# Mutating a nanobody against a Rhizobiaceae helix-turn-helix regulator

The starting design was a 116-residue nanobody (VHH) that sat with all three CDR loops against a helix-turn-helix transcriptional regulator from Rhizobiaceae. The target sequence may represent one domain of that protein.

Target: MENEHALTLWRKSHKPKAVTQAALGKALGISRWYVNRLETGNRTPSFDLAMKIERVTGGEVKARDFAKSEEAEQ

Starting nanobody: QVQLQESGGGLVQAGGSLRLSCVASGRISSTDLMVWFRQAPGKERKFVAAIIIIHERYAESVKGRFTISRDNAKNTVHLQMNSLKPEDTAVYYCHSYSAARNADYWGKGTQVTVSS

In silico complex, binder last:
């Protein structure tokens, strides 16, 4: 399996079931489709949105996690 | 527009339990981040527990002893605190954050004192 985005991992860490993209989208004021694009790397969030995500995830998903994955590892 | 009021604090002996409540005067939802913080005298305010949607998160020092829960019908968040220790002595603050509305609210705090 290829590595999933940190945000996808955060959503799926819950039991008995994952936080859905739709629920996270509602929490952030964005569509579930936009959440998906963030997770697949097809969109980079604004600084404001990245900070909101970091905050709602308690720092487990940081702004740097939305950089291209090879670049973020450096 | 949201006002938060904490209750349930008090004096309890070590090993005892308290249940804190945070009642919101305005609309809150399961998609708002609800957080308990605590501040001991002379110390910085520290994270205790948070809930958003179904995701619960706890500070390591309280895992297994404290439980956060939400009653959306009553606009209320609870912190069940069991096996209390003197180190848990602090003012406990309720905090509400709506990322969608970019809005923050704080309660005034409730004192918890745990005697040995």
């Amino acid at each position: 399996m290829e590595n999933e985005h940190a945000l996808t991992l955060w959503r799926k860490s819950h039991k008995p079931k994952a936080v859905t993209q739709a629920a996270l989208g509602k929490a952030l004021g964005i569509s579930r489709w936009y959440v998906n694009r963030l997770e697949t790397g097809n969109r980079t969030p604004s600084f404001d949105l990245a900070m909101k995500i970091e905050r709602v995830t308690g720092g487990e998903v940081k702004a740097r996690d939305f950089a291209k994955s090879e670049e973020a590892e450096q | 527009q949201v006002q938060l009021q904490e209750s349930g604090g008090g004096l309890v002996q070590a090993g005892g339990s308290l249940r804190l409540s945070c009642v919101a005067s305005g609309r809150i939802s399961s998609t708002d981040l609800m957080v308990w913080f605590r501040q001991a005298p002379g110390k910085e305010r520290k994270f205790v527990a948070a809930i958003i949607i179904i995701h619960e998160r706890y500070a390591e020092s309280v895992k297994g002893r404290f439980t956060i829960s939400r009653d959306n019908a009553k606009n209320t968040v609870h912190l069940q605190m069991n096996s209390l220790k003197p180190e848990d002595t602090a003012v406990y603050y309720c905090h509400s954050y709506s990322a969608a509305r970019n809005a923050d609210y704080w309660g005034k705090g409730t004192q918890v004192t745990v005697s040995s």

Residues are numbered sequentially along each chain, without an antibody numbering scheme. Nothing here was measured: the structures were computed, and every effect on binding reflects how a structure predictor judged the interface.

In CDR1, T31 lay against target helix residues K26 and A27. In CDR2, I52 touched target W10 and V56, I53 covered target V19 and A23, and I54 met target loop residues H14 and K17. Binder H55 hydrogen-bonded to target W10 and H14, while R57 reached target G58.

CDR3 gathered around the target helix carrying K52, R55 and V56. Binder H95 hydrogen-bonded to that arginine, D104 formed a salt bridge with it, and Y97 rested on it and the valine. Binder A99 touched target L28 and K52, and A100 made a backbone hydrogen bond with target A27.

Each candidate was built from and compared with the best design so far, called the reference.

## 1. Candidate R57T, Y97S

These mutations shortened CDR2's R57, which touched target G58, and CDR3's Y97, which lay on target R55 and V56. The candidate underperformed the starting design by a wide margin in silico and was dropped.

No reliable pose emerged. Small hydroxyl side chains may have left too little surface against the target, though the two effects could not be separated.

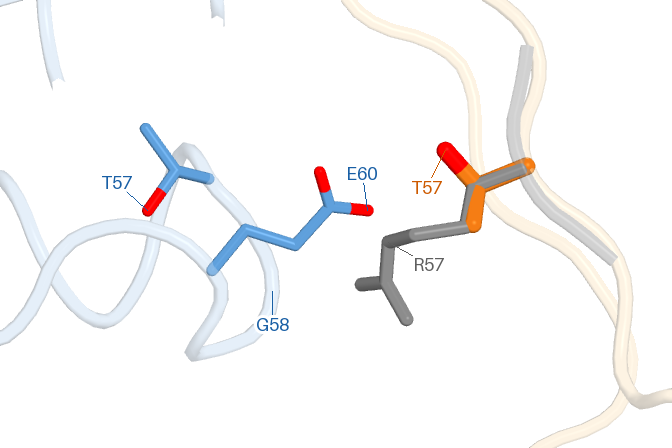
R57T near target T57, G58 and E60, with the variant laid onto the earlier pose; in the close-ups, old side chains are gray, new ones orange and target residues blue. Throughout, dashed lines are the polar contacts of just the one model drawn; the text follows the consensus of the predictions, so the two can differ.

## 2. Candidate I53S, N102G

In CDR2, I53 covered target V19 and A23, while N102 in CDR3 only grazed target K52. Changing them to serine and glycine brought a large predicted loss, so the reference stood.

The binder could not be placed with confidence. Serine would cover a nonpolar patch poorly and glycine could loosen CDR3, and either might have contributed.

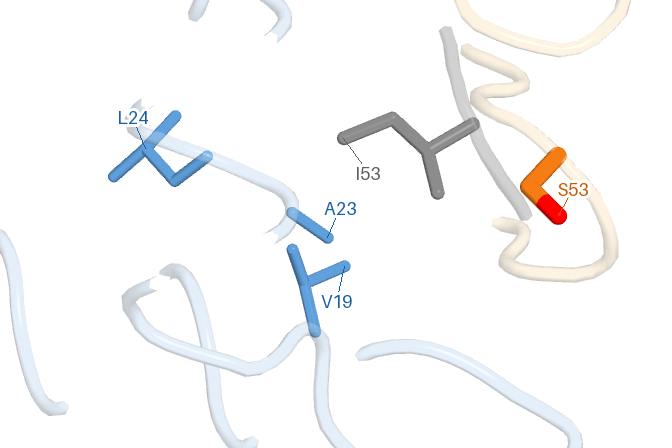
I53S beside target V19, A23 and L24.

## 3. Candidate I53M, H55Y

Both mutations fell in CDR2, replacing I53, on target V19 and A23, and H55, hydrogen-bonded to target W10 and H14. This candidate outperformed the reference in silico and took its place.

The pose shifted. Binder M53 lay on target A23 and K26, and Y55 spread across target H14, K17, A18, V19 and A23. Binder E56 gained a backbone-to-backbone hydrogen bond with target K15, L33 reached target V56, and R57 met target H14. In exchange, I52 left target W10 and V56, and H95 lost its bond to target R55.

A broad ring beside a flexible nonpolar chain plausibly fitted the target's loop and adjoining helix better, but neither mutation could be credited alone.

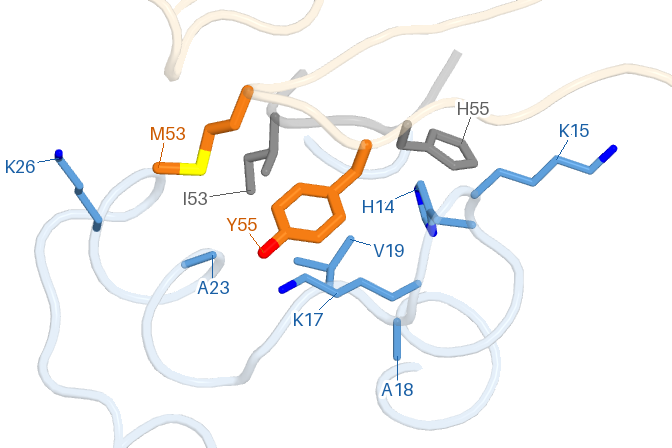
H55Y and I53M among target H14, K17, A18, V19, A23 and K26.

## 4. Candidate Y97N, A99P

Within CDR3, Y97 rested on target R55 and V56, and A99 touched target L28. Asparagine and proline at these positions produced a steep predicted loss and were not kept.

N97 held on to target R55 only. P99 met target K52 and V56 instead of L28, and binder N102 came away from target K52. Losing the ring probably reduced packing, while proline may have constrained the loop unfavorably.

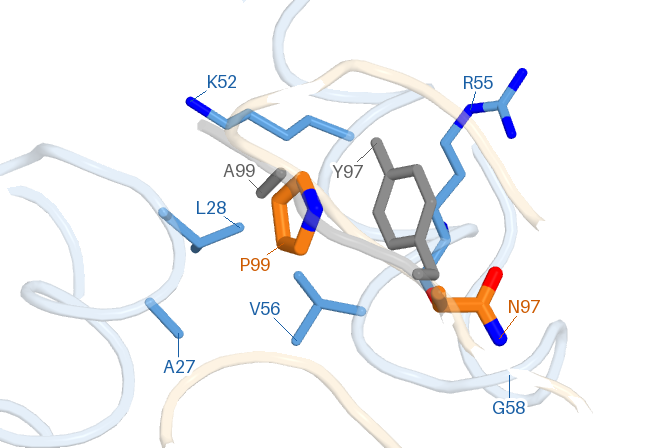
A99P and Y97N near target L28, K52, R55 and V56.

## 5. Candidate Y58H, N102Y

Binder Y58 in CDR2 brushed target K15, and N102 in CDR3 leaned on target K52. With histidine and tyrosine there, the design underperformed in silico, leaving the reference unchanged.

H58 made no consistent target contact, and Y102 still lay against target K52. The larger ring found no new partner, but these small differences did not clearly explain the loss.

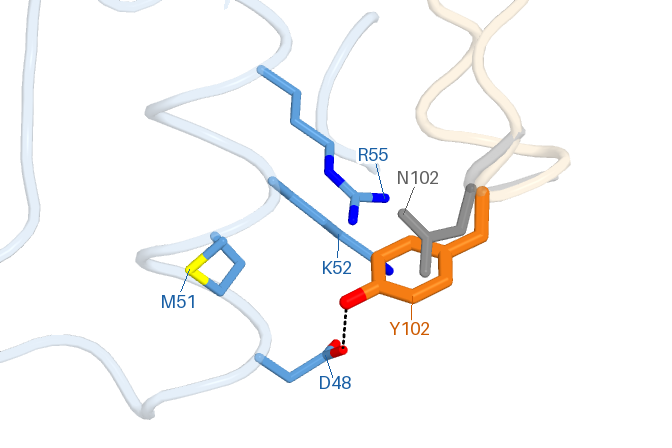
N102Y beside target D48, M51, K52 and R55.

## 6. Candidate Y55D, E56S

This pair replaced CDR2's Y55, which spanned the target from H14 to A23, and E56, whose backbone bonded to target K15. The predicted loss was large, and both mutations were discarded.

The computed pose was too uncertain to read. Aspartate put a short, charged group where a ring had covered partly nonpolar surface. That seemed the likelier cause, since serine could in principle keep a backbone bond, but it was not tested alone.

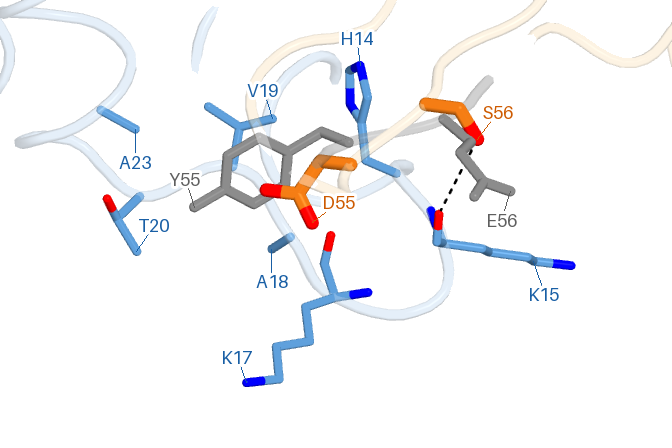
Y55D and E56S by target H14, K15, K17, A18, V19 and A23.

## 7. Candidate Y55I, N102E

Here binder Y55, lying on the target's H14 loop and A23, became isoleucine, and N102, against target K52, became glutamate. The candidate badly underperformed in silico and was set aside.

It gave no trustworthy pose. Isoleucine is nonpolar but branched and shorter than tyrosine, suggesting that the site needed shape as well as hydrophobicity. The added charge at binder position 102 could also have mattered.

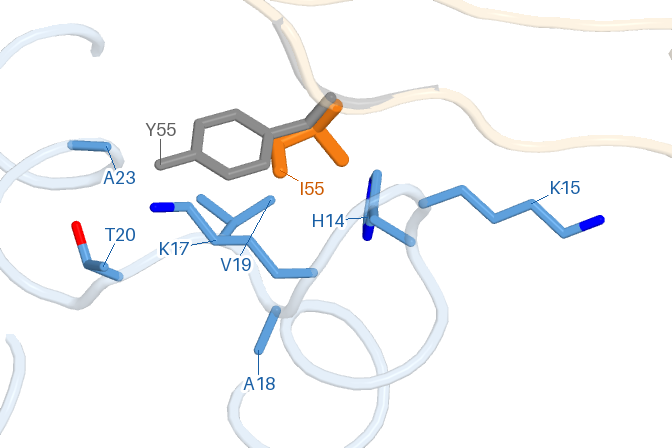
Y55I, laid onto the earlier pose, near target H14, K17, A18 and V19.

## 8. Candidate L33T, A100L

In CDR1, L33 touched target V56, whereas A100 in CDR3 had no stable contact in the reference. Threonine and leucine together gave a predicted gain, making this the new reference.

T33 stayed against target V56 and added a hydrogen bond to its backbone, while L100 reached target A27. Elsewhere, framework F47 met target E60, R57 bonded to the backbone of target S13, and Y97 extended to target K52. A hydroxyl suits the exposed backbone at a helix end, and leucine suits an alanine surface, so either or both may have helped.

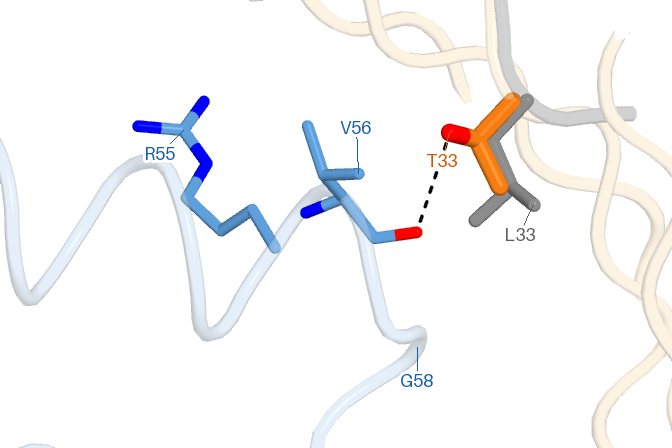
L33T beside target R55, V56 and G58.

## 9. Candidate Y97Q, D104H

These CDR3 mutations removed Y97, which covered target K52, R55 and V56, and D104, the salt-bridge partner of target R55. A large predicted loss followed, and the reference was retained.

Q97 touched target R55 and bonded to the backbone of R55 and V56, but H104 scarcely reached the arginine. Although binder A99 gained target K52, T33 lost its packing on target V56, F47 left target E60, and R57 lost its bond to target S13. The new hydrogen bonds apparently could not replace the ring and the charge pair together.

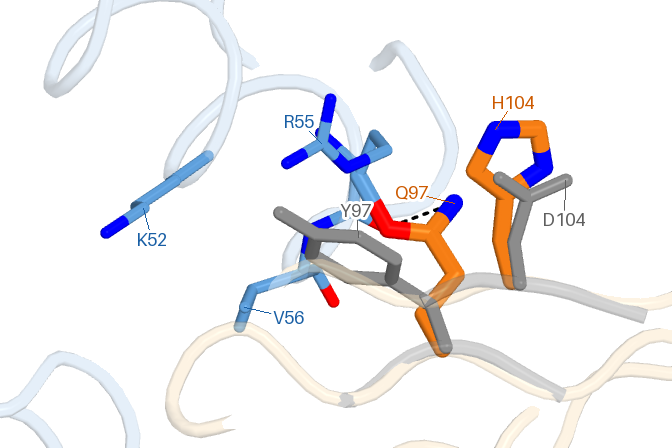
Y97Q and D104H facing target K52, R55 and V56.

## 10. Candidate R57N

By this point, CDR2's R57 touched target W10, H14 and E60, formed a salt bridge with E60 and bonded to the backbone of target S13. Asparagine outperformed it in silico and was carried into the reference.

N57 hydrogen-bonded to target S13 and rested on H14. With fewer contacts and no salt bridge, the gain was not obvious from the interface. A compact amide may have made the local bond at less cost than ordering a long, flexible arginine.

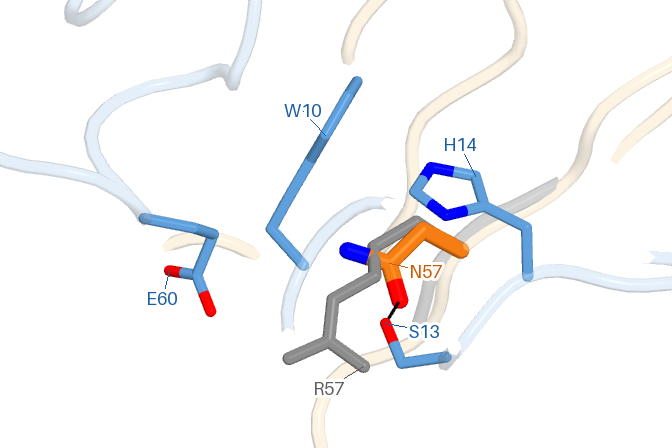
R57N among target W10, S13, H14 and E60.

## 11. Candidate T31I

CDR1's T31 sat against target K26 and A27. Exchanging its hydroxyl for a larger nonpolar group caused a major predicted loss, so threonine stayed.

I31 had no lasting target contact. Binder T33 lost both its bond and its packing with target V56, and Y55 left target A23. New contacts from binder I52, H95 and Y97 to target W10, R55 and L28, respectively, did not compensate. The spread of changes suggested that isoleucine disturbed how the whole binder was seated.

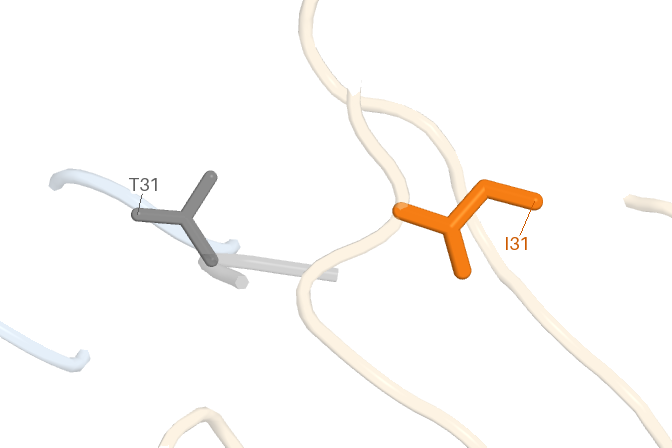
T31I, with the old binder laid onto the new pose and no target residue close enough to draw.

## 12. Candidate T31S

The same binder threonine, on target K26 and A27, was trimmed to serine. The candidate came out about level with the reference in silico and was not adopted.

S31 only skimmed those two residues. Taken with T31I, this suggested that staying small and polar mattered more here than the packing of threonine's methyl group.

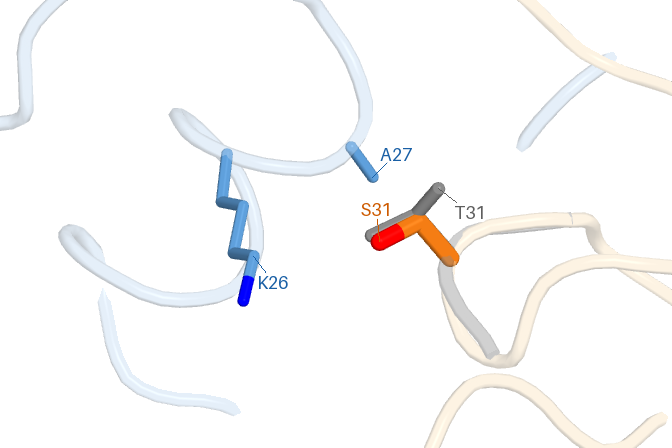
T31S next to target K26 and A27.

## 13. Candidate L100W

In CDR3, L100 lay on target A27. Tryptophan brought no clear predicted gain or loss, and leucine remained.

W100 moved to target G29 and hydrogen-bonded to the backbone of target K26. The position seemed to have room for bulk, with the new contacts roughly standing in for the old one.

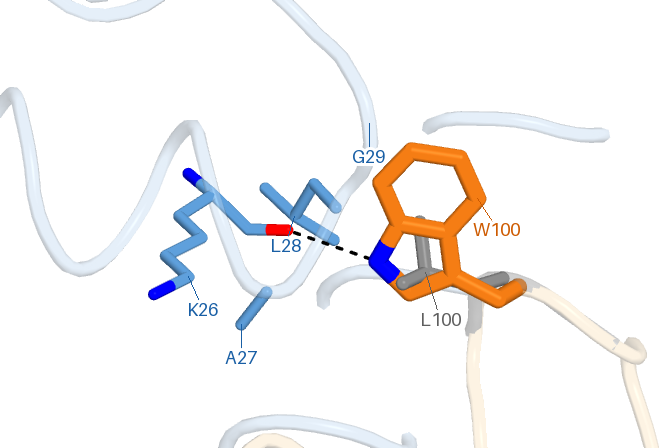
L100W near target K26, A27, L28 and G29.

## 14. Candidate Y97S

Binder Y97, on target K52, R55 and V56, was now changed to serine on its own. The candidate underperformed in silico, and tyrosine was kept.

S97 touched target R55 and bonded to its backbone. Binder A99 gained target K52, and the A103 backbone bonded to target R55. However, framework F37 and F47 both left target G58, and N102 left target K52. As with asparagine and glutamine, a polar replacement seemed unable to match a ring lying across valine and the aliphatic stems of lysine and arginine.

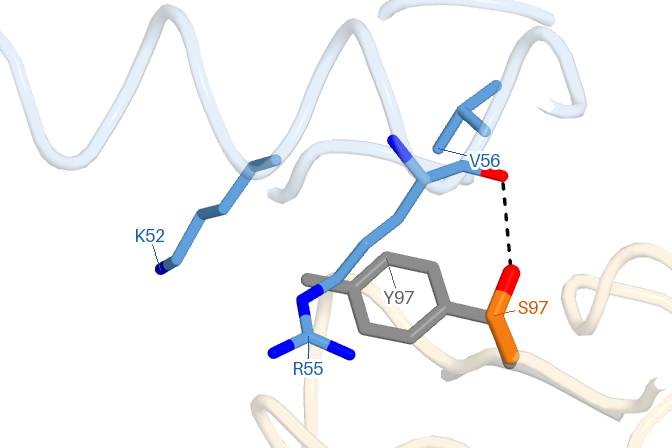
Y97S opposite target K52, R55 and V56.

## 15. Candidate V35P, Y55T

V35 in CDR1 was only in glancing contact with target G58, while Y55 in CDR2 covered the target's H14 loop and A23. Proline and threonine led to a severe predicted loss and were rejected.

No dependable pose was found. Threonine lacks the ring's reach, but proline could also have disrupted the binder strand around position 35, so the cause remained ambiguous.

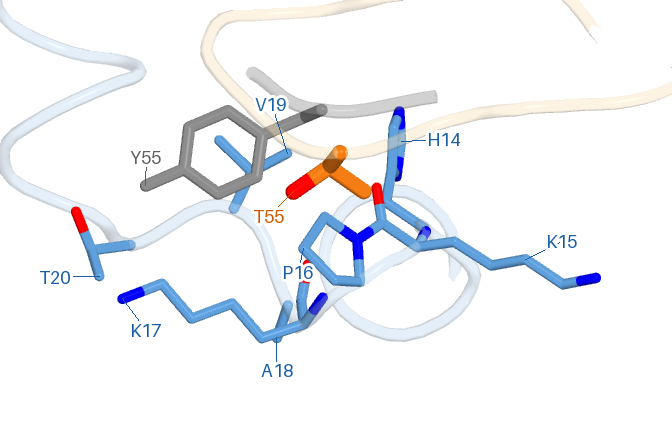
Y55T, laid onto the earlier pose, beside target H14, K17, A18 and V19.

## 16. Candidate S98N, A103V

Neither S98 nor A103 in CDR3 had a persistent contact with the target. Asparagine and valine left the predicted binding essentially unchanged, and the reference held.

The new residues did not engage the target either, which probably explained why the added bulk mattered so little.

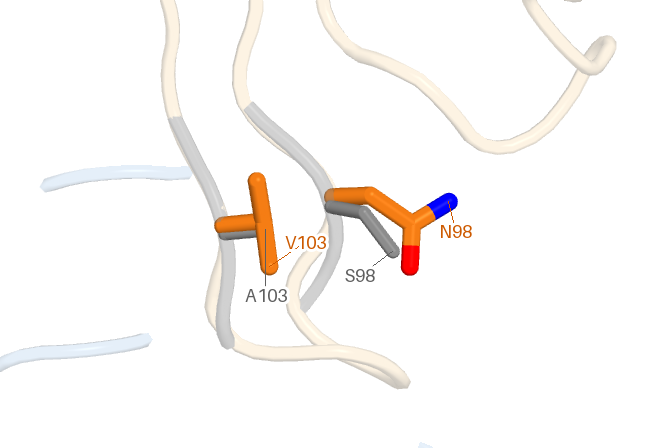
A103V and S98N, with no target residue near enough to draw.

## 17. Candidate Y55W, E56Y

These mutations enlarged CDR2's Y55, on target H14, K17, A18, V19 and A23, and replaced E56, backbone-bonded to target K15. The result was a predicted loss, and neither went forward.

W55 covered most of the same patch and bonded to the backbone of target K17 and A18. Y56 kept the bond to target K15 and also leaned against it. Binder N57, however, lost its bond to target S13, hinting that the extra bulk displaced the loop. Still, this was the only replacement of Y55 that retained a readable pose, consistent with a preference for a ring.

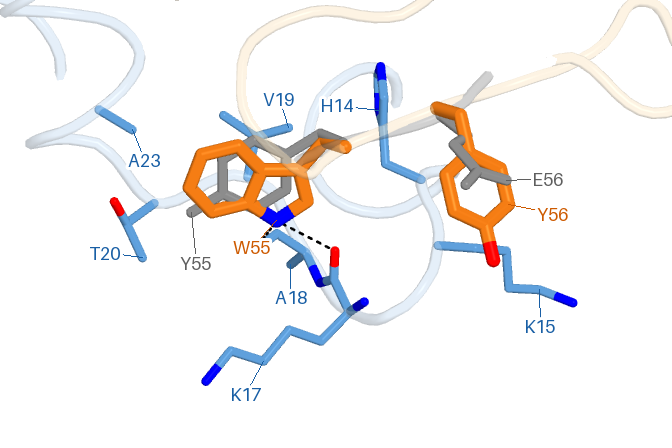
Y55W and E56Y along target H14, K15, K17, A18, V19 and A23.

## 18. Candidate N102D

CDR3's N102 touched target K52 and hydrogen-bonded to target R55. Aspartate performed about the same in silico, so asparagine stayed.

D102 remained on target K52 but lost the hydrogen bond and sat near the like-charged target D48. Attraction to the nearby basic residues may have offset those costs.

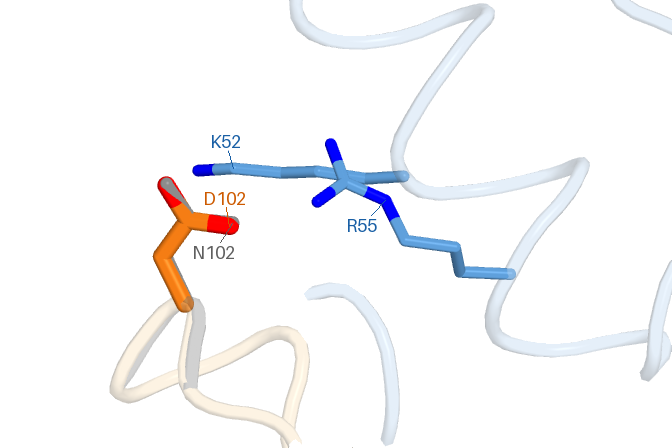
N102D beside target K52 and R55.

## The final design and what the target wants

Candidate 10 was the best overall, carrying L33T, I53M, H55Y, R57N and A100L. It far outperformed the starting design in silico, with a confidently predicted interface.

Final nanobody: QVQLQESGGGLVQAGGSLRLSCVASGRISSTDTMVWFRQAPGKERKFVAAIIMIYENYAESVKGRFTISRDNAKNTVHLQMNSLKPEDTAVYYCHSYSALRNADYWGKGTQVTVSS

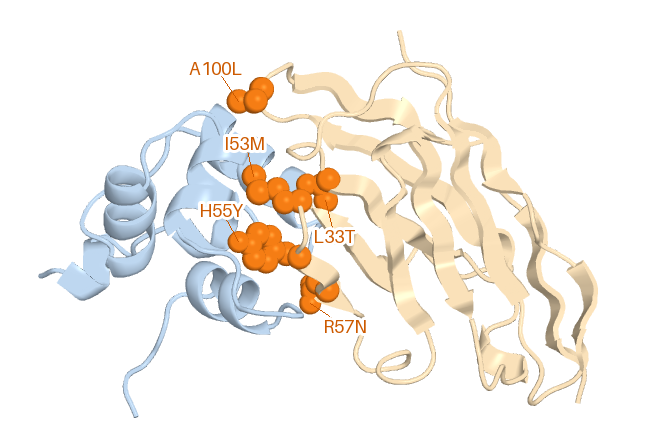
The whole final complex, with the target pale blue, the binder pale orange and side chains that differ from the start as orange spheres.

The predictions favored two aromatic anchors on the binder: Y55 across the target's H14 loop and A23, and Y97 across target K52, R55 and V56. Every candidate that replaced either tyrosine showed a predicted loss, although only Y97S isolated the effect.

Around those anchors, they favored compact polar residues: binder T33 bonding to the backbone of target V56, N57 bonding to target S13, and threonine or serine at position 31. Nonpolar contacts came from binder M53, A99 and L100 along the target helix from A23 to L28, and from framework F37 and F47 on target G58. The backbone of binder E56 paired with target K15.

Binder position 100 tolerated tryptophan, 102 tolerated aspartate, and 98 and 103 accepted modestly larger residues. The predictions argued against isoleucine at 31 and against giving up either ring for a smaller side chain, even one offering new hydrogen bonds. Prolines at binder positions 35 and 99, serine at 53 and removal of the D104 charge also warrant caution, though each appeared only alongside another mutation.